# Designing a nanobody against aspartate carbamoyltransferase

The target is aspartate carbamoyltransferase from Sphingomonas sp. 28-62-11, possibly a single domain of it: MGFDLDRTLHTFAPKRDGGVLTVTSRDGDARQVESVRGHLEYQAKAFSGGDWANPVQIHGADMPGLAELMAARGKLTVTYRPIARGGKITFVTANTKINAALHQWFEAQNSDHGKHAGH

The starting nanobody, numbered sequentially along its chain: QVQLVESGGGLVQAGGSLRLSCAASGFTNSWIIVYWYRQAPGKEREWVAAIVLANGRTEYADSVKGRFTISRDNAKNTVYLQMNSLKPEDTAVYYCYVPDDDEYWGQGTQVTVSA

The predicted pose of the binder on its target:
């Protein structure tokens, strides 16, 4: 990873025809912000090319929706854009099966990050 | 139009409590993160707490854990910071903040904790 996950917040916002992953640095440290942006730009390129190896390595291939996303070549548009204190990755698809898989994956991601607050 | 308006600041004795409010309007989705920051005279702004509006996930700076609680009322588009066991070093202007395409800062509310 190129940044300290303990100093960032991730959100996975579902949209009608896609979704948005946002990562921001809590303290706004310029070096951490640049590391977050570099990682997100790399990940957006990887996802756009059909490479989901990073999520598979971190979460395993059986995470909800991930198998369908891995097979989504050409049916999912993935773009990166910087924002204040971080960046966002925007996912767009007209394919209803791919969109459902993205939302399943997003829900799992949001639930996983929320579980740490519950313990 | 995105707007952030803080309120609830004031003068309080050490050991006392205060609740700050941040009215957050104009956002088009609930997956925004609302932060509280504070800035004491002559110091850099520092992060205090954060909440994700959509699911209520919270994070706290070590200096305030166990004393401050961030919360939300999505029906009122309002985020709260409950500050208990206040210390003189908590004296600062408190800002709510939303990072999005642009940075959105409120005007700030003064909290003064007397010995």
């Amino acid at each position: 990873m190129g940044f300290d996950l303990d100093r960032t917040l991730h959100t996975f916002a579902p949209k009608r025809d896609g979704g948005v992953l946002t990562v921001t640095s809590r303290d706004g440290d310029a070096r951490q912000v640049e590391s977050v942006r570099g990682h997100l730009e790399y990940q957006a390129k990887a996802f756009s090319g059909g490479d989901w190896a990073n999520p598979v390595q971190i979460h395993g291939a059986d995470m909800p929706g991930l198998a369908e996303l891995m097979a989504a070549r050409g049916k999912l548009t993935v773009t990166y854009r910087p924002i204040a204190r971080g960046g966002k990755i925007t996912f767009v698809t007209a394919n209803t099966k791919i969109n459902a898989a993205l939302h399943q994956w997003f829900e799992a991601q949001n639930s996983d990050h929320g579980k740490h607050a519950g313990h | 139009q995105v707007q952030l308006v803080e309120s609830g600041g004031g003068l309080v004795q050490a050991g006392g409590s205060l609740r700050l409010s941040c009215a957050a309007s104009g956002f088009t989705n609930s997956w925004i993160i609302v932060y509280w920051y504070r800035q004491a005279p002559g110091k850099e702004r520092e992060w205090v707490a954060a909440i994700v509006l959509a699911n209520g996930r919270t994070e706290y700076a070590d200096s305030v854990k166990g004393r401050f609680t961030i919360s939300r009322d999505n029906a009122k588009n309002t985020v709260y910071l409950q500050m208990n066991s206040l210390k003189p070093e908590d004296t600062a202007v408190y800002y709510c903040y939303v990072p999005d395409d642009d940075e959105y800062w409120g005007q700030g509310t003064q909290v003064t904790v007397s010995a």

All structures and binding effects here are computed predictions, and none is an experimental measurement.

## Round 1: W31K

How does the W31K variant bind compared with the starting design? It is predicted to bind far more weakly, so the start remains the best design so far.

W31, in the binder's CDR1, rests against target strand residues T11, A13 and P14 and helix residue N110. The lysine variant cannot be placed reliably on the target. A thin, charged chain is probably a poor substitute for a broad ring on this uncharged patch.

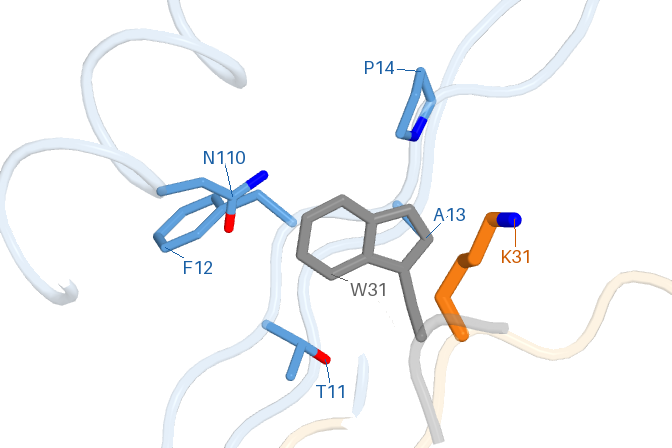
W31K laid onto the earlier pose near target T11, A13, P14 and N110, with the old side chain gray, the new one orange and target residues blue. In every panel, a dashed line is a polar contact in that particular model; some don't hold up in repeat predictions, and the text doesn't count them.

## Round 2: N29H

Which should bind more tightly, the N29H variant or the best design so far? Neither; they look about equivalent in the model, and the substitution is not kept.

Asparagine and histidine at this CDR1 position both just graze the target's K15, so there seems little to gain or lose.

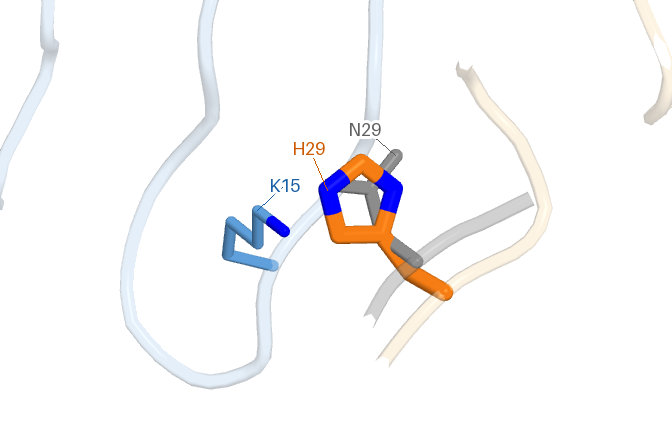
N29H beside target K15.

## Round 3: P99K

Would P99K be expected to disrupt binding? Yes, severely.

The binder's P99, in CDR3, sits against target T24 and A84. With lysine, no dependable pose emerges. A long, positive side chain may fit badly in this space, close to the target's positive R85.

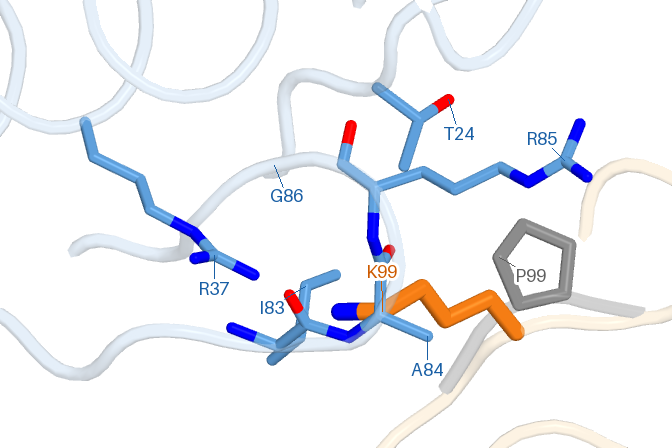
P99K laid onto the earlier pose, with target T24, I83, A84 and R85.

## Round 4: N29D and P99D

How does a variant with N29D and P99D compare with the best design so far? Its predicted binding is much weaker.

The substitutions put acids at the binder's glancing contact with target K15 and its closer contact with T24 and A84, and the pose becomes uncertain. Position 99 may dislike charge of either sign, though N29D could share the blame.

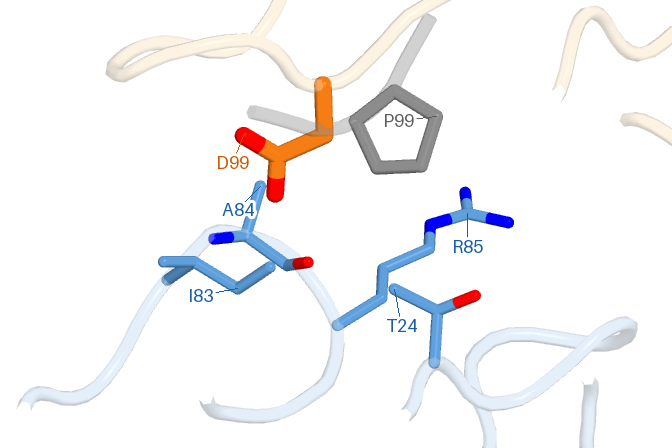
P99D laid onto the earlier pose, with target T24, I83, A84 and R85.

## Round 5: W31N

Which is predicted to bind more tightly, the W31N variant or the best design so far? The best design so far, by a wide margin.

Asparagine is neutral but small and polar, and the model finds no convincing pose for this variant. It probably cannot cover target T11, A13, P14 and N110 as tryptophan does, so lysine's charge is unlikely to be the whole story in round 1.

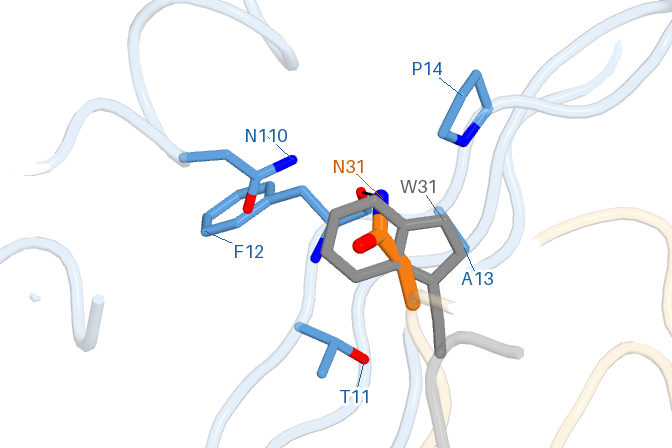
W31N with target T11, A13, P14 and N110.

## Round 6: R57Y and E103G

Would R57Y together with E103G disrupt binding? Yes, the model predicts a large loss.

The binder's R57, in CDR2, leans on H113 in a target helix. Its E103, in CDR3, touches target A84 and forms a salt bridge with R85, which glycine cannot do. The variant has no trustworthy pose, and the two effects cannot be separated.

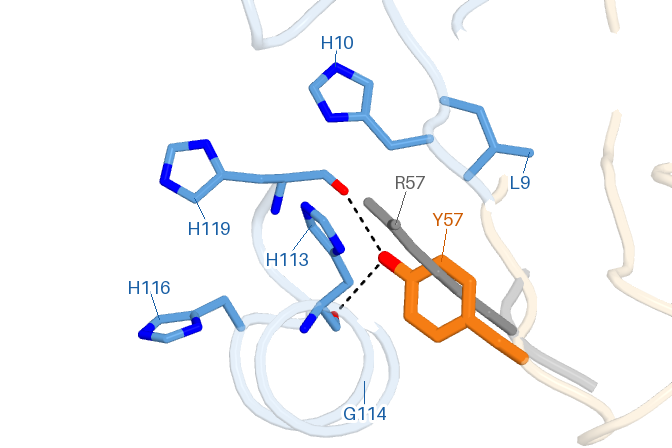
R57Y with target L9, H10, H113 and G114.

## Round 7: Y97R

How does the Y97R variant bind compared with the best design so far? Far more weakly, according to the prediction.

Y97, in the binder's CDR3, lies against target R85 and hydrogen-bonds to it. Arginine would replace that partnership with two neighboring positive charges, which may explain why no clear pose is found.

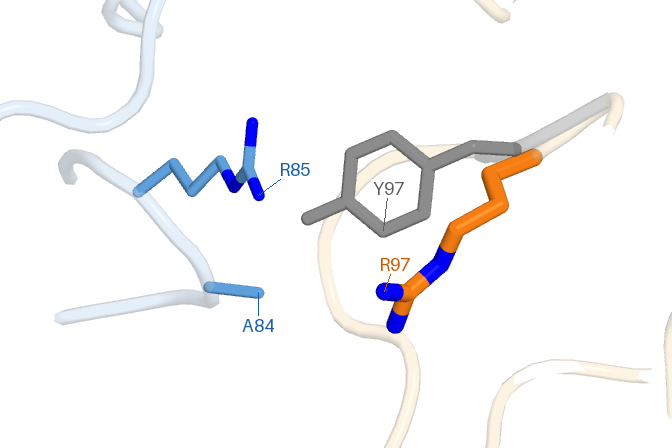
Y97R laid onto the earlier pose beside target A84 and R85.

## Round 8: R57N

Between the R57N variant and the best design so far, which should bind more tightly? The best design so far is strongly favored.

With only the binder's R57 changed, the pose is already in doubt. Asparagine may be too short to reach target H113, although that contact hardly explains so large a loss.

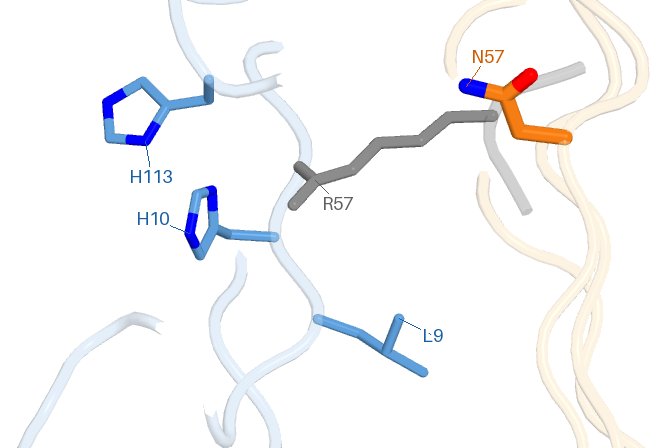
R57N with target L9, H10 and H113.

## Round 9: I33E and R57Q

Would I33E with R57Q disrupt binding? Yes, predicted binding is plainly weaker.

The binder's I33, in CDR1, makes nonpolar contact with target L9 and T11, an unpromising setting for glutamate. R57Q also alters the side chain that meets target H113. The pose is unresolved, and either substitution could be responsible.

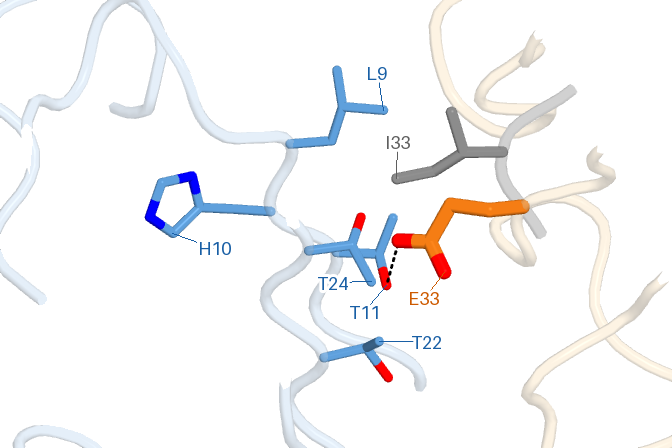
I33E with target L9, H10, T11, T22 and T24.

## Round 10: E103R

How does the E103R variant compare with the best design so far? It is expected to bind much more weakly.

The binder's E103 lies by target A84 and pairs with R85. Reversing its charge would turn attraction into repulsion, a likely reason the variant cannot be positioned with confidence.

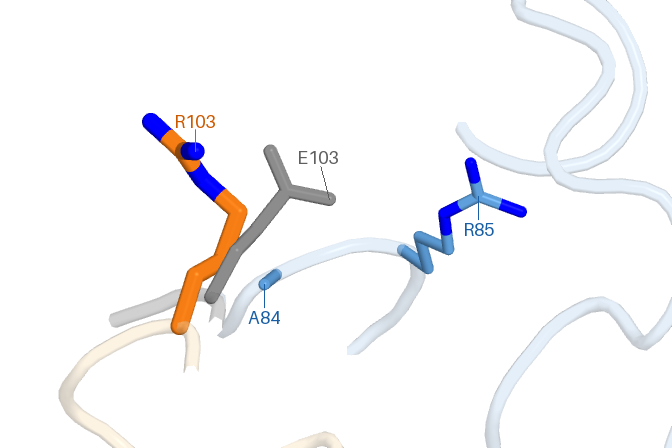
E103R beside target A84 and R85.

## Round 11: W31F

Which binds more tightly in the model, the W31F variant or the best design so far? The best design so far does, by a clear margin.

The pose is again unreliable, but the loss is smaller than with lysine or asparagine. Phenylalanine's ring may preserve part of tryptophan's fit against target T11, A13, P14 and N110.

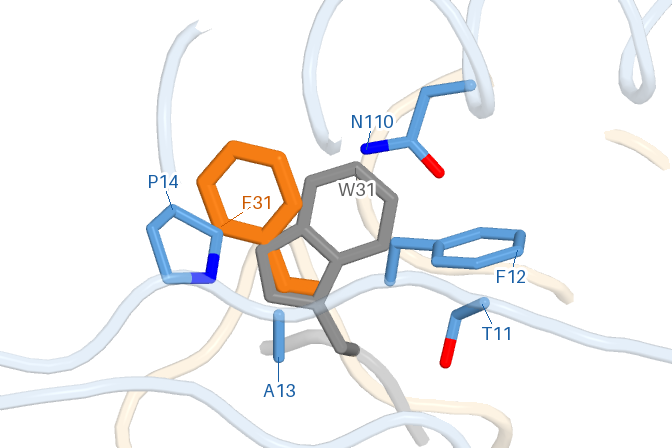
W31F with target T11, A13, P14 and N110.

## Round 12: R57Q

Would R57Q alone be expected to disrupt binding? Yes, heavily.

Glutamine is longer than asparagine, yet this variant also lacks a settled pose. Arginine's full reach toward target H113, or its charge, may matter. The contacts do not explain why adding I33E in round 9 gave a milder loss.

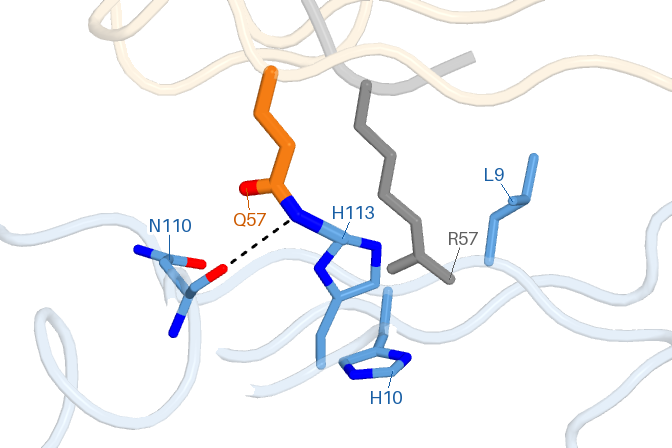
R57Q with target L9, H10, N110 and H113.

## Round 13: W31M

How does the W31M variant bind compared with the best design so far? Its computed binding is far weaker.

Methionine is hydrophobic, but it yields no credible pose either. Target T11, A13, P14 and N110 seem to need a broad, flat partner, since only the aromatic replacement softens the loss.

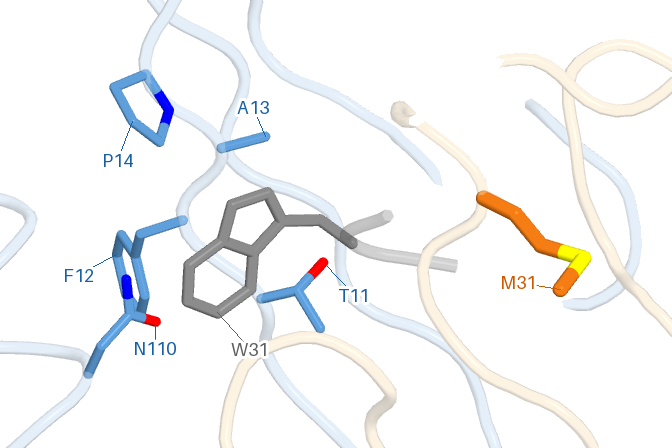
W31M laid onto the earlier pose, with target T11, A13, P14 and N110.

## Round 14: R57L and D102G

Which should bind more tightly, a variant with R57L and D102G or the best design so far? The best design so far, by a long way.

Leucine replaces the binder's arginine at target H113, while glycine removes a CDR3 side chain that only brushes target A84. The pose is uncertain. The loss fits the other results at position 57, but added loop flexibility from D102G could contribute.

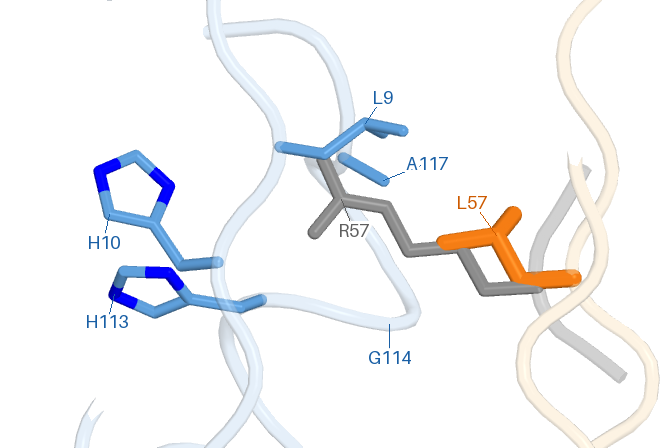
R57L with target L9, H10, H113 and G114.

## Round 15: D101S

Would D101S disrupt binding? No, predicted binding is about the same, and the substitution is not carried forward.

This CDR3 position gives up a salt bridge with target R81 and gains a backbone hydrogen bond to K88. As the pose shifts, the binder's Y35, W47 and V52 pick up target T24, R85 and L9, respectively. Its W31 leaves target P14, and its Y35 and E59 leave L9. The gains and losses appear to cancel.

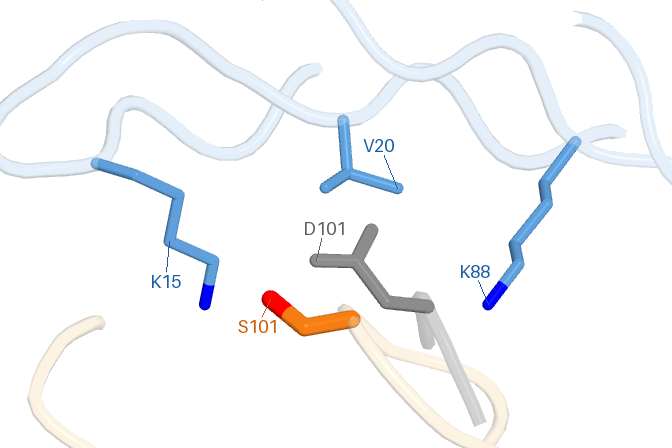
D101S with target K15, V20 and K88, the old binder laid onto the new pose.

## Round 16: V52I and P99V

How does a variant with V52I and P99V compare with the best design so far? It is predicted to bind more tightly, and both substitutions are carried forward.

In CDR2, the binder's V52 touches target T11, and the larger isoleucine also reaches L9. In CDR3, valine trades proline's contacts with target T24 and A84 for T22 and I83. Both side chains are branched and nonpolar, which plausibly suits these strand surfaces, but neither can be credited alone.

The pose moves too. The binder's N29, I33 and Y35 gain target P14, H10 and T24, respectively, while its W31, Y35 and E103 lose touch with P14, L9 and A84.

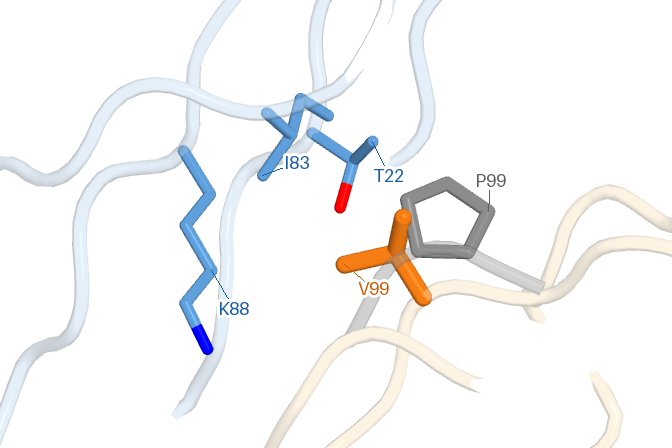
P99V with target T22, I83 and K88, the old binder laid onto the new pose.

## Round 17: E59V

Which is predicted to bind more tightly, the E59V variant or the new best design so far? The best design so far, plainly.

The binder's E59, in CDR2, now touches target L9 and R26 and forms a salt bridge with R26. Valine keeps only L9. The pose shifts and undoes several of round 16's contact changes, including the gains at binder N29, I33 and Y35. The charge pair may help hold that arrangement.

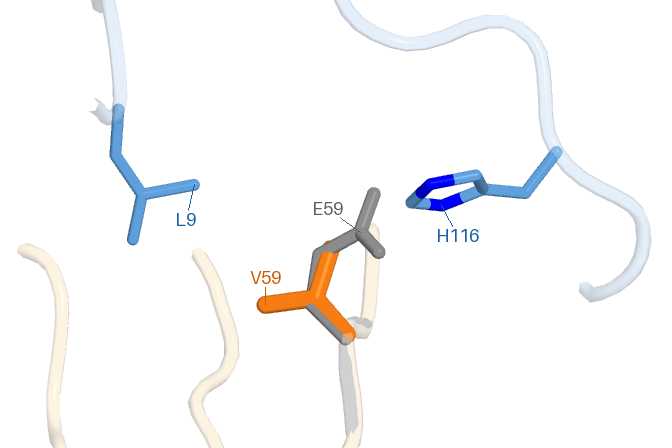
E59V with target L9 and H116, the old binder laid onto the new pose.

## Round 18: N29I and A50W

Would N29I with A50W disrupt binding? Yes, the predicted loss is large.

The binder's N29 now rests on target P14 and hydrogen-bonds to its backbone, a bond an isoleucine side chain cannot make. Its A50, in CDR2, lies just within reach of target L9, where tryptophan may be too bulky. Without a reliable pose, either explanation remains possible.

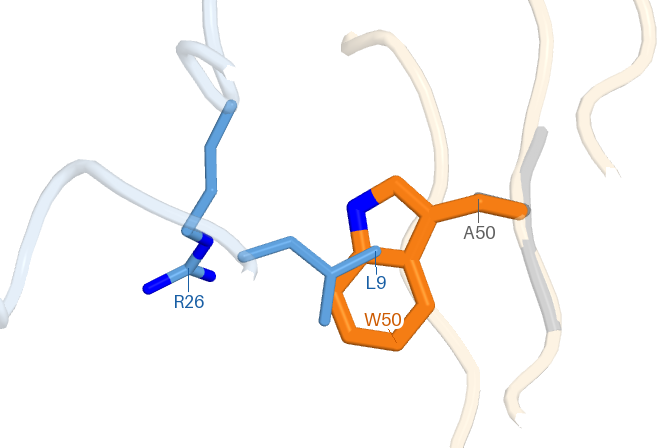
A50W laid onto the earlier pose beside target L9 and R26.

## Round 19: I33P

How does the I33P variant bind compared with the best design so far? It is predicted to bind far more tightly, and the substitution is kept.

The binder's I33 touches target L9, H10 and T11, whereas proline retains only T11. Elsewhere, the binder's W31 regains target P14, and its framework Y37 settles against A84 and hydrogen-bonds to that residue's backbone. Binder N29 loses its packing against P14, and I52 and R57 leave target L9.

These exchanges do not obviously explain so large a gain. A compact, rigid proline may steady CDR1 or let its neighbors sit better.

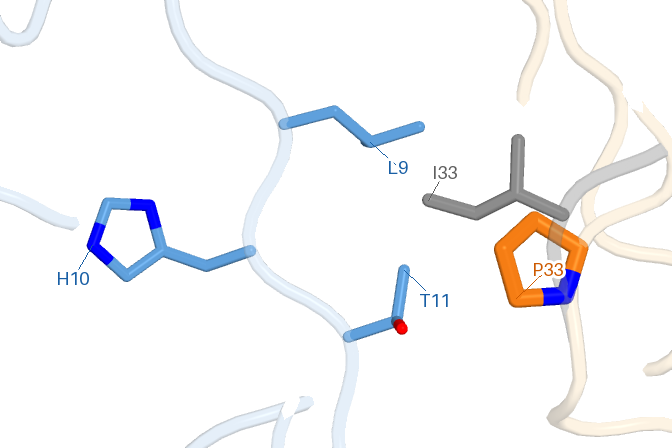
I33P with target L9, H10 and T11.

## What this target wants

The best design overall carries I33P, V52I and P99V. It has a confidently modelled interface and is predicted to bind far more tightly than the start.

Its sequence: QVQLVESGGGLVQAGGSLRLSCAASGFTNSWIPVYWYRQAPGKEREWVAAIILANGRTEYADSVKGRFTISRDNAKNTVYLQMNSLKPEDTAVYYCYVVDDDEYWGQGTQVTVSA

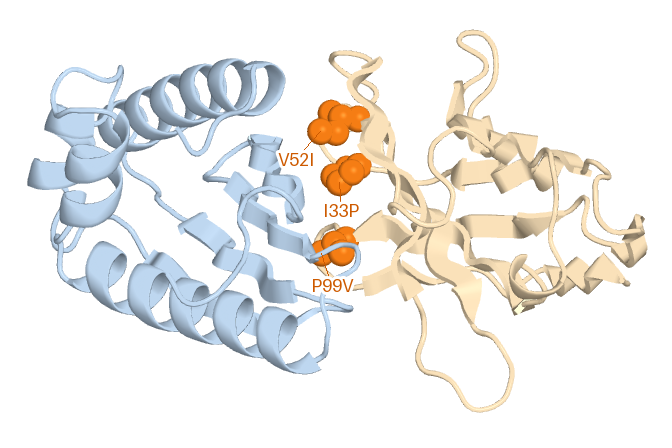
The final complex, with the target pale blue, the binder pale orange and the side chains that differ from the start as orange spheres.

Along the target's strands, the predictions favor nonpolar side chains of the right shape. That means tryptophan at binder position 31 against target A13, P14 and N110, and proline at 33 against T11. Isoleucine at 52, also on T11, and valine at 99, on T22 and I83, are favored as a pair. The binder's aromatic Y35 and W47 cover target L9 and T24, while Y37 and Y97 meet A84, all adding hydrogen bonds.

Around these contacts, the predictions favor acids facing the target's positive residues. Binder E59 pairs with target R26, D62 with R7, D100 and D101 with K15, and D102 with R81. Of these, E59 has the best support, while D101 is replaceable in the starting design.

The predictions argue against smaller side chains at binder position 31, charge at 99, and arginine at 97 or 103, near target R85. They also favor keeping the binder's R57: every variant replacing it fares worse, although its role in the final complex is unclear.